Side-chain changes in a minibinder against anthranilate synthase component II

The target was anthranilate synthase component II from Bacteroidota.

Target sequence: MQVLIIDNNDSFTYNIVNILRNIENVNFDVLLTNKISIDTLQSYDKIIISPGPGKPCDFPLLNDVITCCIKTKKPLLGVCLGHQTICEYFGGELVQLKSVIHGQKHLVQINNNSYIYKSLPANIEVGLYHSWTINPKTLPNCLEITGITSDKRLMSIKHKEYDIYGLQFHPESFMTKYGNKILENFIKI

Starting binder sequence: MSEREERKIVAEEIQDVFGEILVKFFKKVGNDEELRMRLVKLDKLGGELLYDFDLEKEKKFLEMLKEELKKVEDQTVEDFEEFMKEAEKLL

Structure prediction before any mutation:
């Protein structure tokens, strides 16, 4: 199994690496976004887009990555910035939060029929570190909600047709208890 | 038990203990954005310290974290930063 982690200049990428290292039969590379090309993706079975500072428009190559994953049917996971990029790619609109969320623990109701959430309880505690979110009124019809808070904040999505997943929360955070299992489930698609 | 199985157990314990320390500090600092950003940096540093993929370093870090957890109620963010700086030196 060959996995590419696209690093958007965020040291949370180290936590993703630490989790993948404990999974059997997984090889991975970490490449900065400015060091990849679409030809690079051909060597990998699955793609993970890391968290990062800024907004999706700061990383325009990521749209080409998503297009490539659709065309080749490669599973794709976007974390925080990566989630926002996926949602925006399909027509969702970003909105800036009134106050930045740095290190909050929240309960998320998940759809544990979704493959990445299999064998998990219906409610999980997650770590949040974001200043931007998707306006839920703009969520494109091709995306389904897979995780939501009790006050209706959108926390994860899946494309209805492709193995493309987005998590607004950080599965790699030490505060996300089941984050290791979520990443392991994605890798085993 | 294989080294891989032991590493997974140790990694899960680090996640549980370090996660609990972080939650306690985030609760303690409340809405102070400067202190919260400093805690986010320490969260990230935890992942950087484990990057060497070294089981003995991870076991040592876990022991340090268990002792730190006992002290958290009486500590400031500055105390936690010093703990992580000491961990960085020893690992």
């Amino acid at each position: 199994m060959q996995v590419l982690i696209i690093d958007n200049n965020d040291s949370f990428t180290y936590n993703i690496v630490n989790i993948l290292r404990n999974i059997e039969n997984v090889n991975f590379d970490v490449l900065l976004t400015n060091k990849i090309s679409i030809d690079t993706l051909q060597s990998y079975d699955k793609i993970i887009i890391s968290p990062g500072p800024g907004k999706p428009c700061d990383f325009p190559l990521l749209n080409d990555v998503i297009t490539c994953c659709i065309k080749t049917k490669k599973p794709l996971l976007g974390v925080c910035l990566g989630h926002q990029t996926i949602c925006e790619y399909f027509g969702g609109e970003l909105v800036q939060l009134k106050s930045v969320i740095h290190g909050q623990k929240h309960l998320v109701q998940i759809n544990n029929n979704s493959y990445i959430y299999k064998s998990l309880p219906a409610n999980i505690e997650v770590g949040l570190y974001h200043s931007w979110t998707i306006n839920p009124k703009t969520l494109p019809n091709c995306l389904e909600i897979t995780g939501i808070t009790s006050d209706k904040r959108l926390m994860s999505i899946k494309h209805k047709e492709y193995d493309i997943y987005g998590l607004q929360f950080h599965p790699e955070s030490f505060m996300t208890k089941y984050g290791n299992k979520i990443l392991e489930n994605f890798i085993k698609i | 038990m294989s080294e891989r199985e032991e590493r997974k157990i140790v990694a899960e314990e680090i996640q549980d203990v370090f996660g609990e320390i972080l939650v306690k500090f985030f609760k303690k600092v409340g809405n102070d954005e400067e202190l919260r950003m400093r805690l986010v940096k320490l969260d990230k540093l935890g992942g950087e310290l484990l990057y060497d993929f070294d089981l003995e370093k991870e076991k040592k870090f876990l022991e340090m974290l268990k002792e730190e957890l006992k002290k958290v109620e009486d500590q400031t963010v500055e105390d936690f930063e010093e703990f992580m700086k000491e961990a960085e030196k020893l690992l």

All structures and outcomes described here were predicted by computation, and none was measured in an experiment.

1. Modeling suggested that, upon the change Ala11Phe in helix 1, the binder gained affinity for the target. Alanine had only grazed target Asn22, whereas the phenylalanine ring lay against target Asn18 and Ile19. The larger side chain probably covered surface that a methyl group could not reach, outweighing the contacts given up by binder Gln15 and Asp43. This variant became the parent sequence, on which further changes were made.

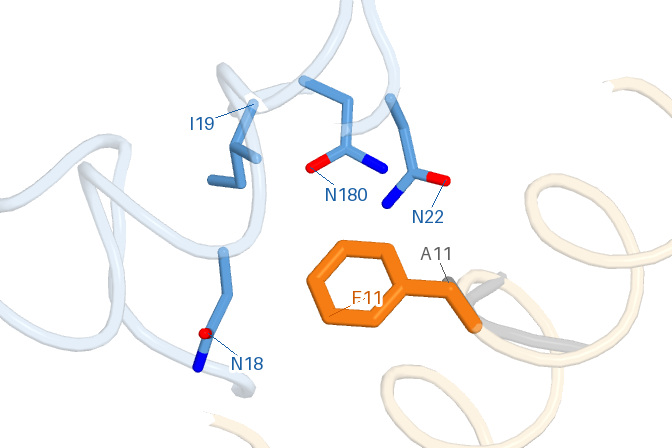
Ala11Phe near target Asn18, Ile19 and Asn22, with the old side chain in gray, the new one in orange and target residues in blue. Here and below, any dashes link polar atoms that lie close in one sampled model; only those that persist from model to model count as bonds in the text.

2. Predicted affinity for the Glu48Asp variant went down sharply. In helix 2, glutamate had rested against target Ser11 and Tyr14, but aspartate scarcely reached Tyr14. The salt bridge from binder Lys44 to target Asp10 also disappeared. Since both side chains are acidic, the missing methylene group was the likely cause. Glu48 was kept.

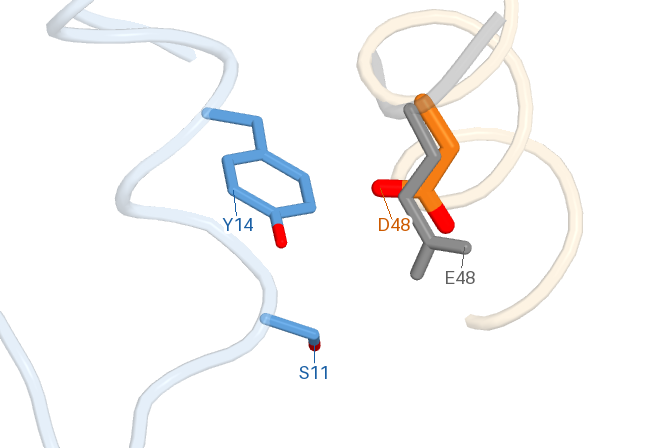
Glu48Asp beside target Ser11 and Tyr14.

3. The combination Glu12Pro + Gly46Asp + Gly47Asp + Glu48Tyr registered a large drop in computed affinity. The binder shifted on the target. Its new Asp46 met target Tyr14, but position 47 lost its backbone hydrogen bond to target Asn18, and Tyr48 found no lasting partner. Replacing the glycines may have crowded helix 2, and proline may have strained helix 1, but the effects could not be separated. None was retained.

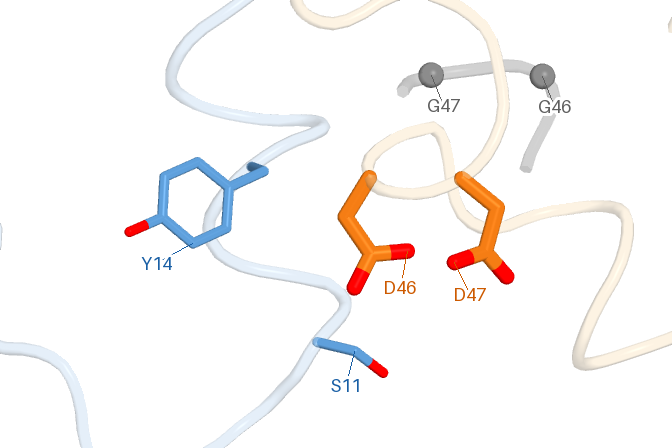
Gly46Asp and Gly47Asp near target Ser11 and Tyr14, with the old binder superimposed on the new pose.

4. With Phe11His, modeling suggested that the binder retained about the same affinity. Histidine still lay against target Asn18, though no longer against Ile19, and binder Arg4 and Lys8 picked up contacts with target Asn22. A smaller, more polar ring could apparently stand in for the phenyl group. Without a gain, the parent sequence kept Phe11.

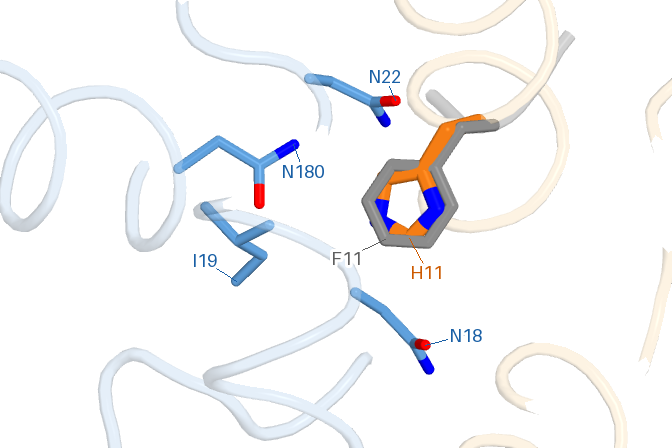
Phe11His beside target Asn18, Ile19 and Asn22.

5. Predicted affinity for the Phe11Arg variant went down. Arginine left target Asn18 and Ile19 to lie along target Arg21 and Asn22, hydrogen bonding to the latter. This placed its positive charge near that of target Arg21, which binder Arg7 also approached. Repulsion and the loss of the ring probably cost more than the hydrogen bond returned, and the change was discarded.

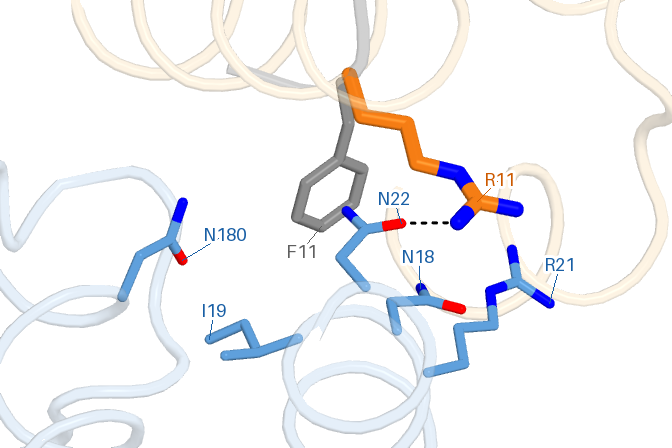
Phe11Arg among target Asn18, Ile19, Arg21 and Asn22.

6. The change Phe18Ile, in helix 1, left computed affinity essentially level. Both side chains sat against target Phe174, and binder Asp43 gained a hydrogen bond to target Ser173. An aromatic ring therefore seemed dispensable in this hydrophobic contact, but isoleucine brought no advantage and was not adopted.

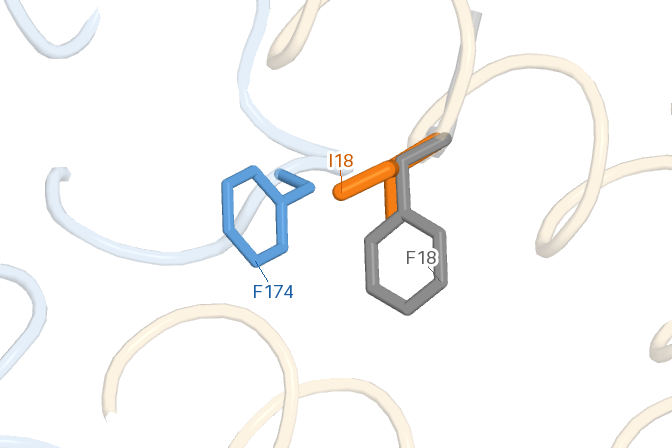
Phe18Ile beside target Phe174.

7. Modeling suggested that, upon Tyr51Glu in helix 2, the binder lost a great deal of affinity. Tyrosine had covered target Tyr14 and Val17. Glutamate preserved the Tyr14 contact and the backbone hydrogen bond to target Arg21, but lost Val17. A carboxylate, which is costly to remove from water, was presumably a poor match for this largely nonpolar patch. Tyr51 stayed.

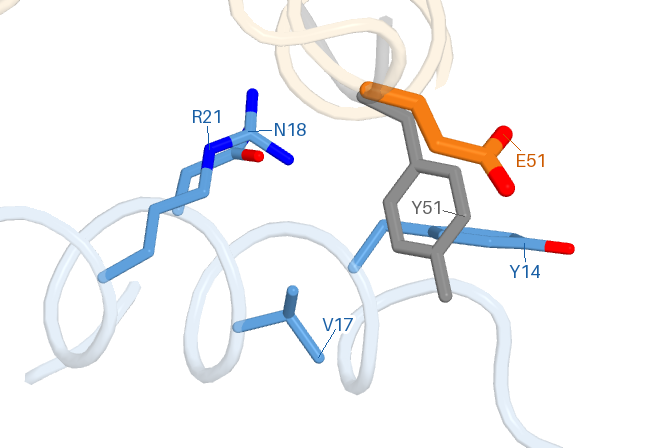
Tyr51Glu with target Tyr14, Val17, Asn18 and Arg21.

8. For the Val40Asn variant, predicted affinity fell. Valine, in helix 2, had touched both His102 and Tyr129 of the target, whereas asparagine touched only Tyr129. Nearby, binder Arg36 lost its hydrogen bond to the backbone of target Gly103. A branched nonpolar side chain appeared to suit the two rings better than an amide, and Val40 was kept.

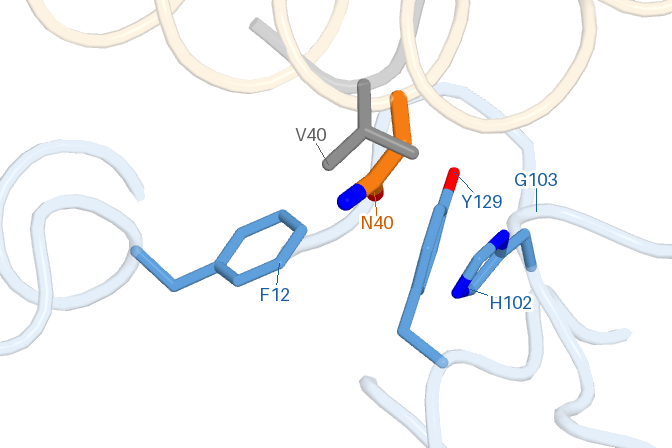
Val40Asn near target His102, Gly103 and Tyr129.

9. The set Phe26Leu + Arg36Tyr + Val40Gln + Leu50Arg came out far below the parent sequence in expected affinity. The variant could not be placed reliably on the target, so its contacts were unknown. Previously, binder Phe26 had met target Gly103 and Met175, and binder Arg36 had hydrogen bonded to the target backbone at His102 and Gly103. Binder Val40 had touched target His102 and Tyr129, and binder Leu50 target Phe174. Disturbing these together probably undid the interface, although no single change could be blamed. All were discarded.

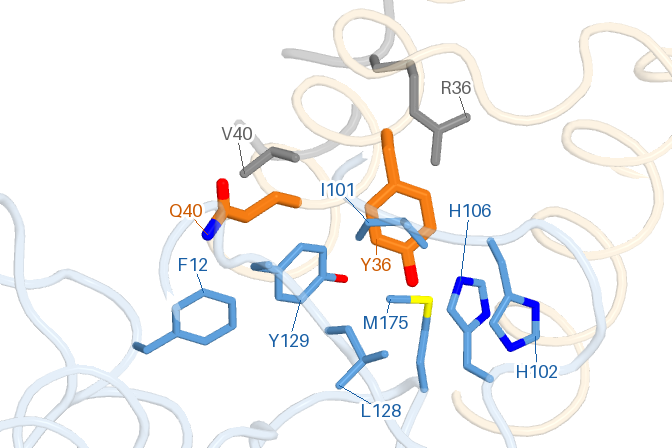
Arg36Tyr and Val40Gln with target residues including His102, Tyr129 and Met175.

10. Upon Glu12Asp in helix 1, the binder roughly retained its modeled affinity. Either acid only brushed target Asn180, and no other contact changed. In contrast to step 2, shortening a glutamate seemed to matter little when it had almost no contact to lose. The parent sequence was unchanged.

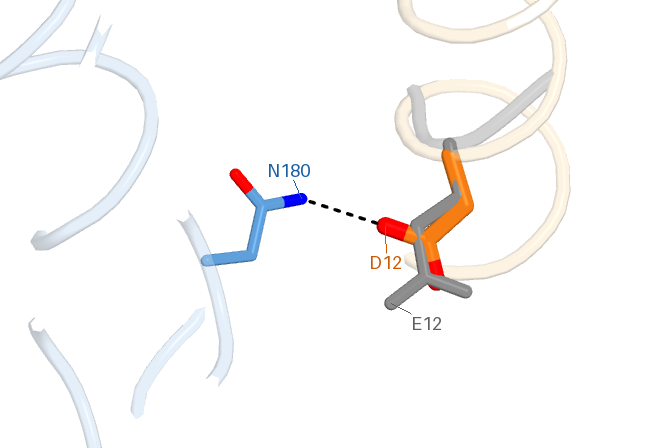
Glu12Asp near target Asn180.

11. Predicted affinity for the Glu12Arg variant went up. Arginine also made only glancing contact with target Asn180, so its own contacts did not explain the gain. Elsewhere, binder Lys8 met target Asn22, and binder Asp43 settled against target Phe12 and Tyr129, while binder Val40 left Tyr129. The charge reversal may have acted indirectly, through electrostatics or a small adjustment of the helices. The variant became the parent sequence.

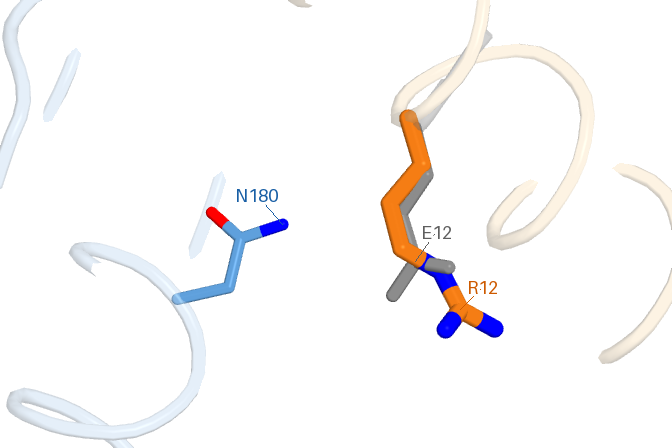
Glu12Arg near target Asn180.

12. The change Leu50Glu, in helix 2, registered a steep fall in computed affinity. Leucine had leaned on target Phe174, but with glutamate no dependable arrangement of the complex emerged. A charge beside that hydrophobic ring probably disrupted an important part of the interface, which would also fit the result of step 9, where the changes included Leu50Arg. Leu50 was kept.

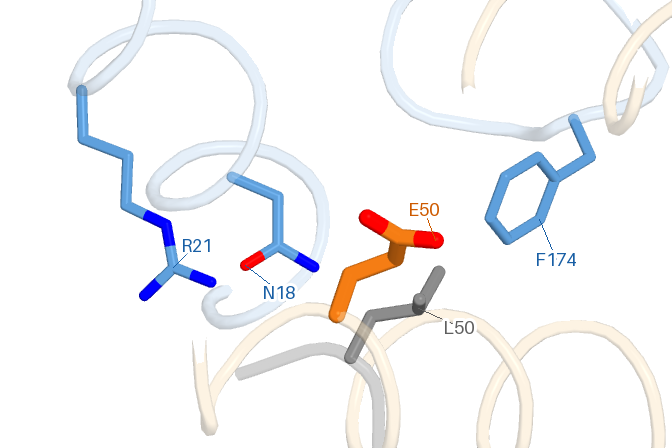
Leu50Glu with target Asn18, Arg21 and Phe174.

13. Modeling suggested that, upon Phe11Leu, the binder suffered a large loss of affinity. Leucine gave up the contacts with target Asn18 and Ile19 and merely grazed Asn22, much as alanine had. Binder Leu22 also parted from target Phe174. Because histidine had been tolerated while leucine and arginine were not, position 11 appeared to need a flat ring more than hydrophobicity alone. Phe11 remained.

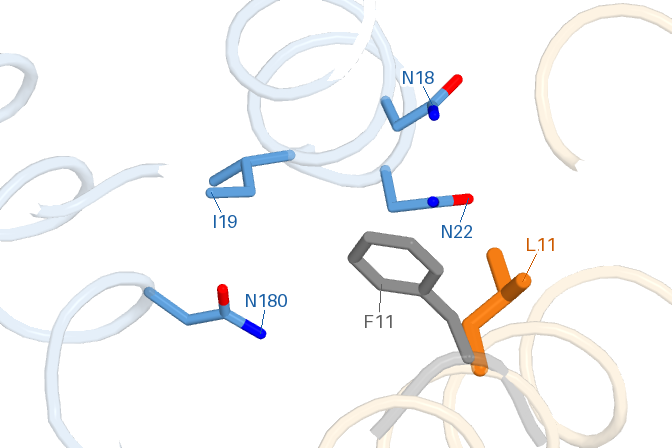
Phe11Leu beside target Asn18, Ile19 and Asn22.

14. Predicted affinity for the Phe18Leu variant went down. Leucine still rested against target Phe174 and no other contact changed, so the contacts offered no explanation. Given that isoleucine had been tolerated in step 6, in an earlier parent sequence, details of side-chain shape may have mattered. Phe18 was kept.

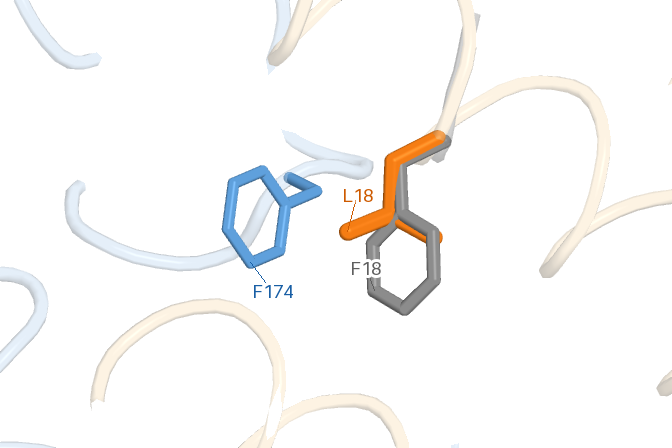
Phe18Leu beside target Phe174.

15. The combination Leu35Glu + Met37Lys + Asp43Glu + Asp52Lys, all in helix 2, registered a rise in computed affinity. Glu43 kept the contacts of aspartate with target Phe12 and Tyr129, reached target Phe174, and added hydrogen bonds to target Ser173 and the Phe174 backbone. Lys37 lay against target His102 as methionine had, and binder Val40 regained target Tyr129. Positions 35 and 52 had no lasting contact with the target before or after. The longer reach at position 43 was a plausible contributor, but no change was tested alone. All four entered the parent sequence.

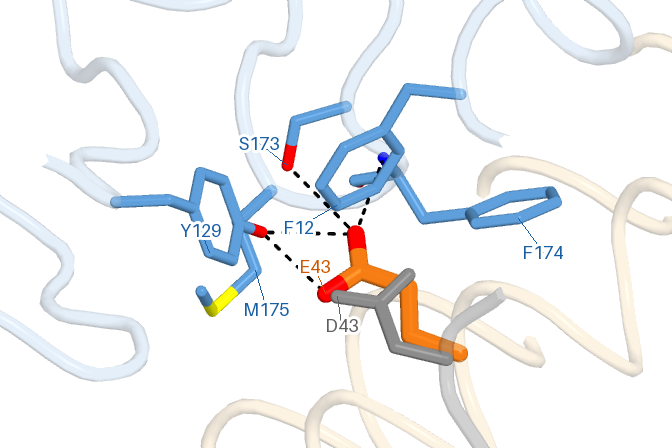
Asp43Glu among target Phe12, Tyr129, Ser173 and Phe174.

16. Modeling suggested that, upon Arg7Gln in helix 1, the binder retained about the same affinity. Arginine had sat near the like charge of target Arg21, whereas glutamine only brushed target Asn22. Since removing the charge brought no benefit, the repulsion was probably weak. Arg7 stayed.

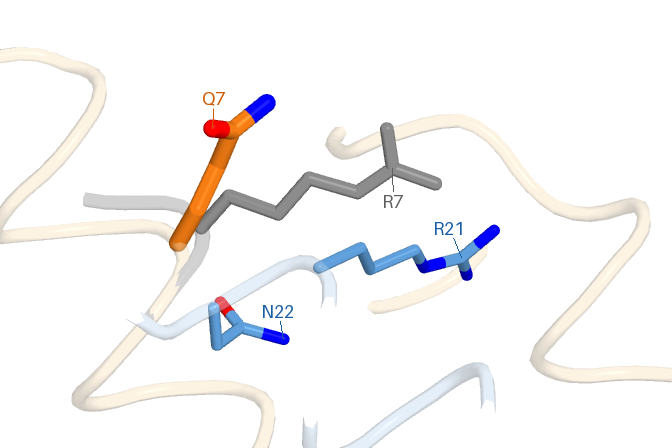
Arg7Gln near target Arg21 and Asn22.

The best design overall was the parent sequence from step 15, which carried Ala11Phe + Glu12Arg + Leu35Glu + Met37Lys + Asp43Glu + Asp52Lys. Its predicted affinity was far above that of the starting binder, and its interface was modeled with confidence.

Final binder sequence: MSEREERKIVFREIQDVFGEILVKFFKKVGNDEEERKRLVKLEKLGGELLYKFDLEKEKKFLEMLKEELKKVEDQTVEDFEEFMKEAEKLL

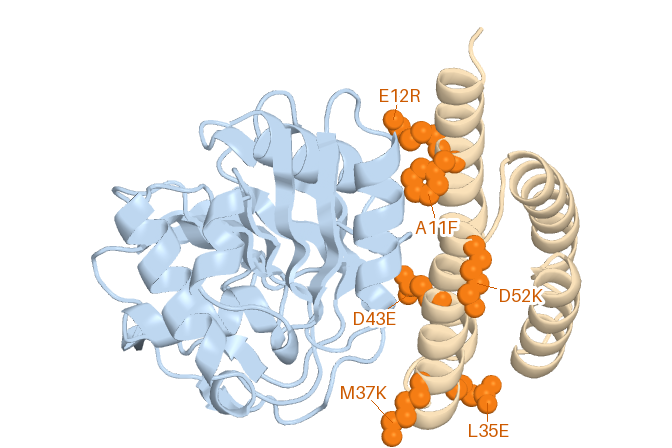
The whole final complex, with the target in pale blue, the binder in pale orange and the side chains that differ from the start as orange spheres.

Taken together, the predictions favored a binder that surrounded target Phe174 and Met175 with nonpolar side chains, here Phe18, Leu22, Val23, Phe26 and Leu50, with isoleucine an acceptable alternative at 18. They also favored an aromatic ring at binder position 11 against target Asn18, tyrosine at 51 over target Tyr14 and Val17, and valine at 40 beside target His102 and Tyr129. Among polar positions, they preferred glutamate at 48, long enough to reach target Ser11 and Tyr14, and, for unclear reasons, arginine at 12. Binder Arg36, Glu43 and Lys44 supplied hydrogen bonds and a salt bridge, although their separate contributions were not established. The predictions disfavored an acid at binder position 50 or 51, leucine or arginine at 11, leucine at 18, asparagine at 40 and the shorter aspartate at 48.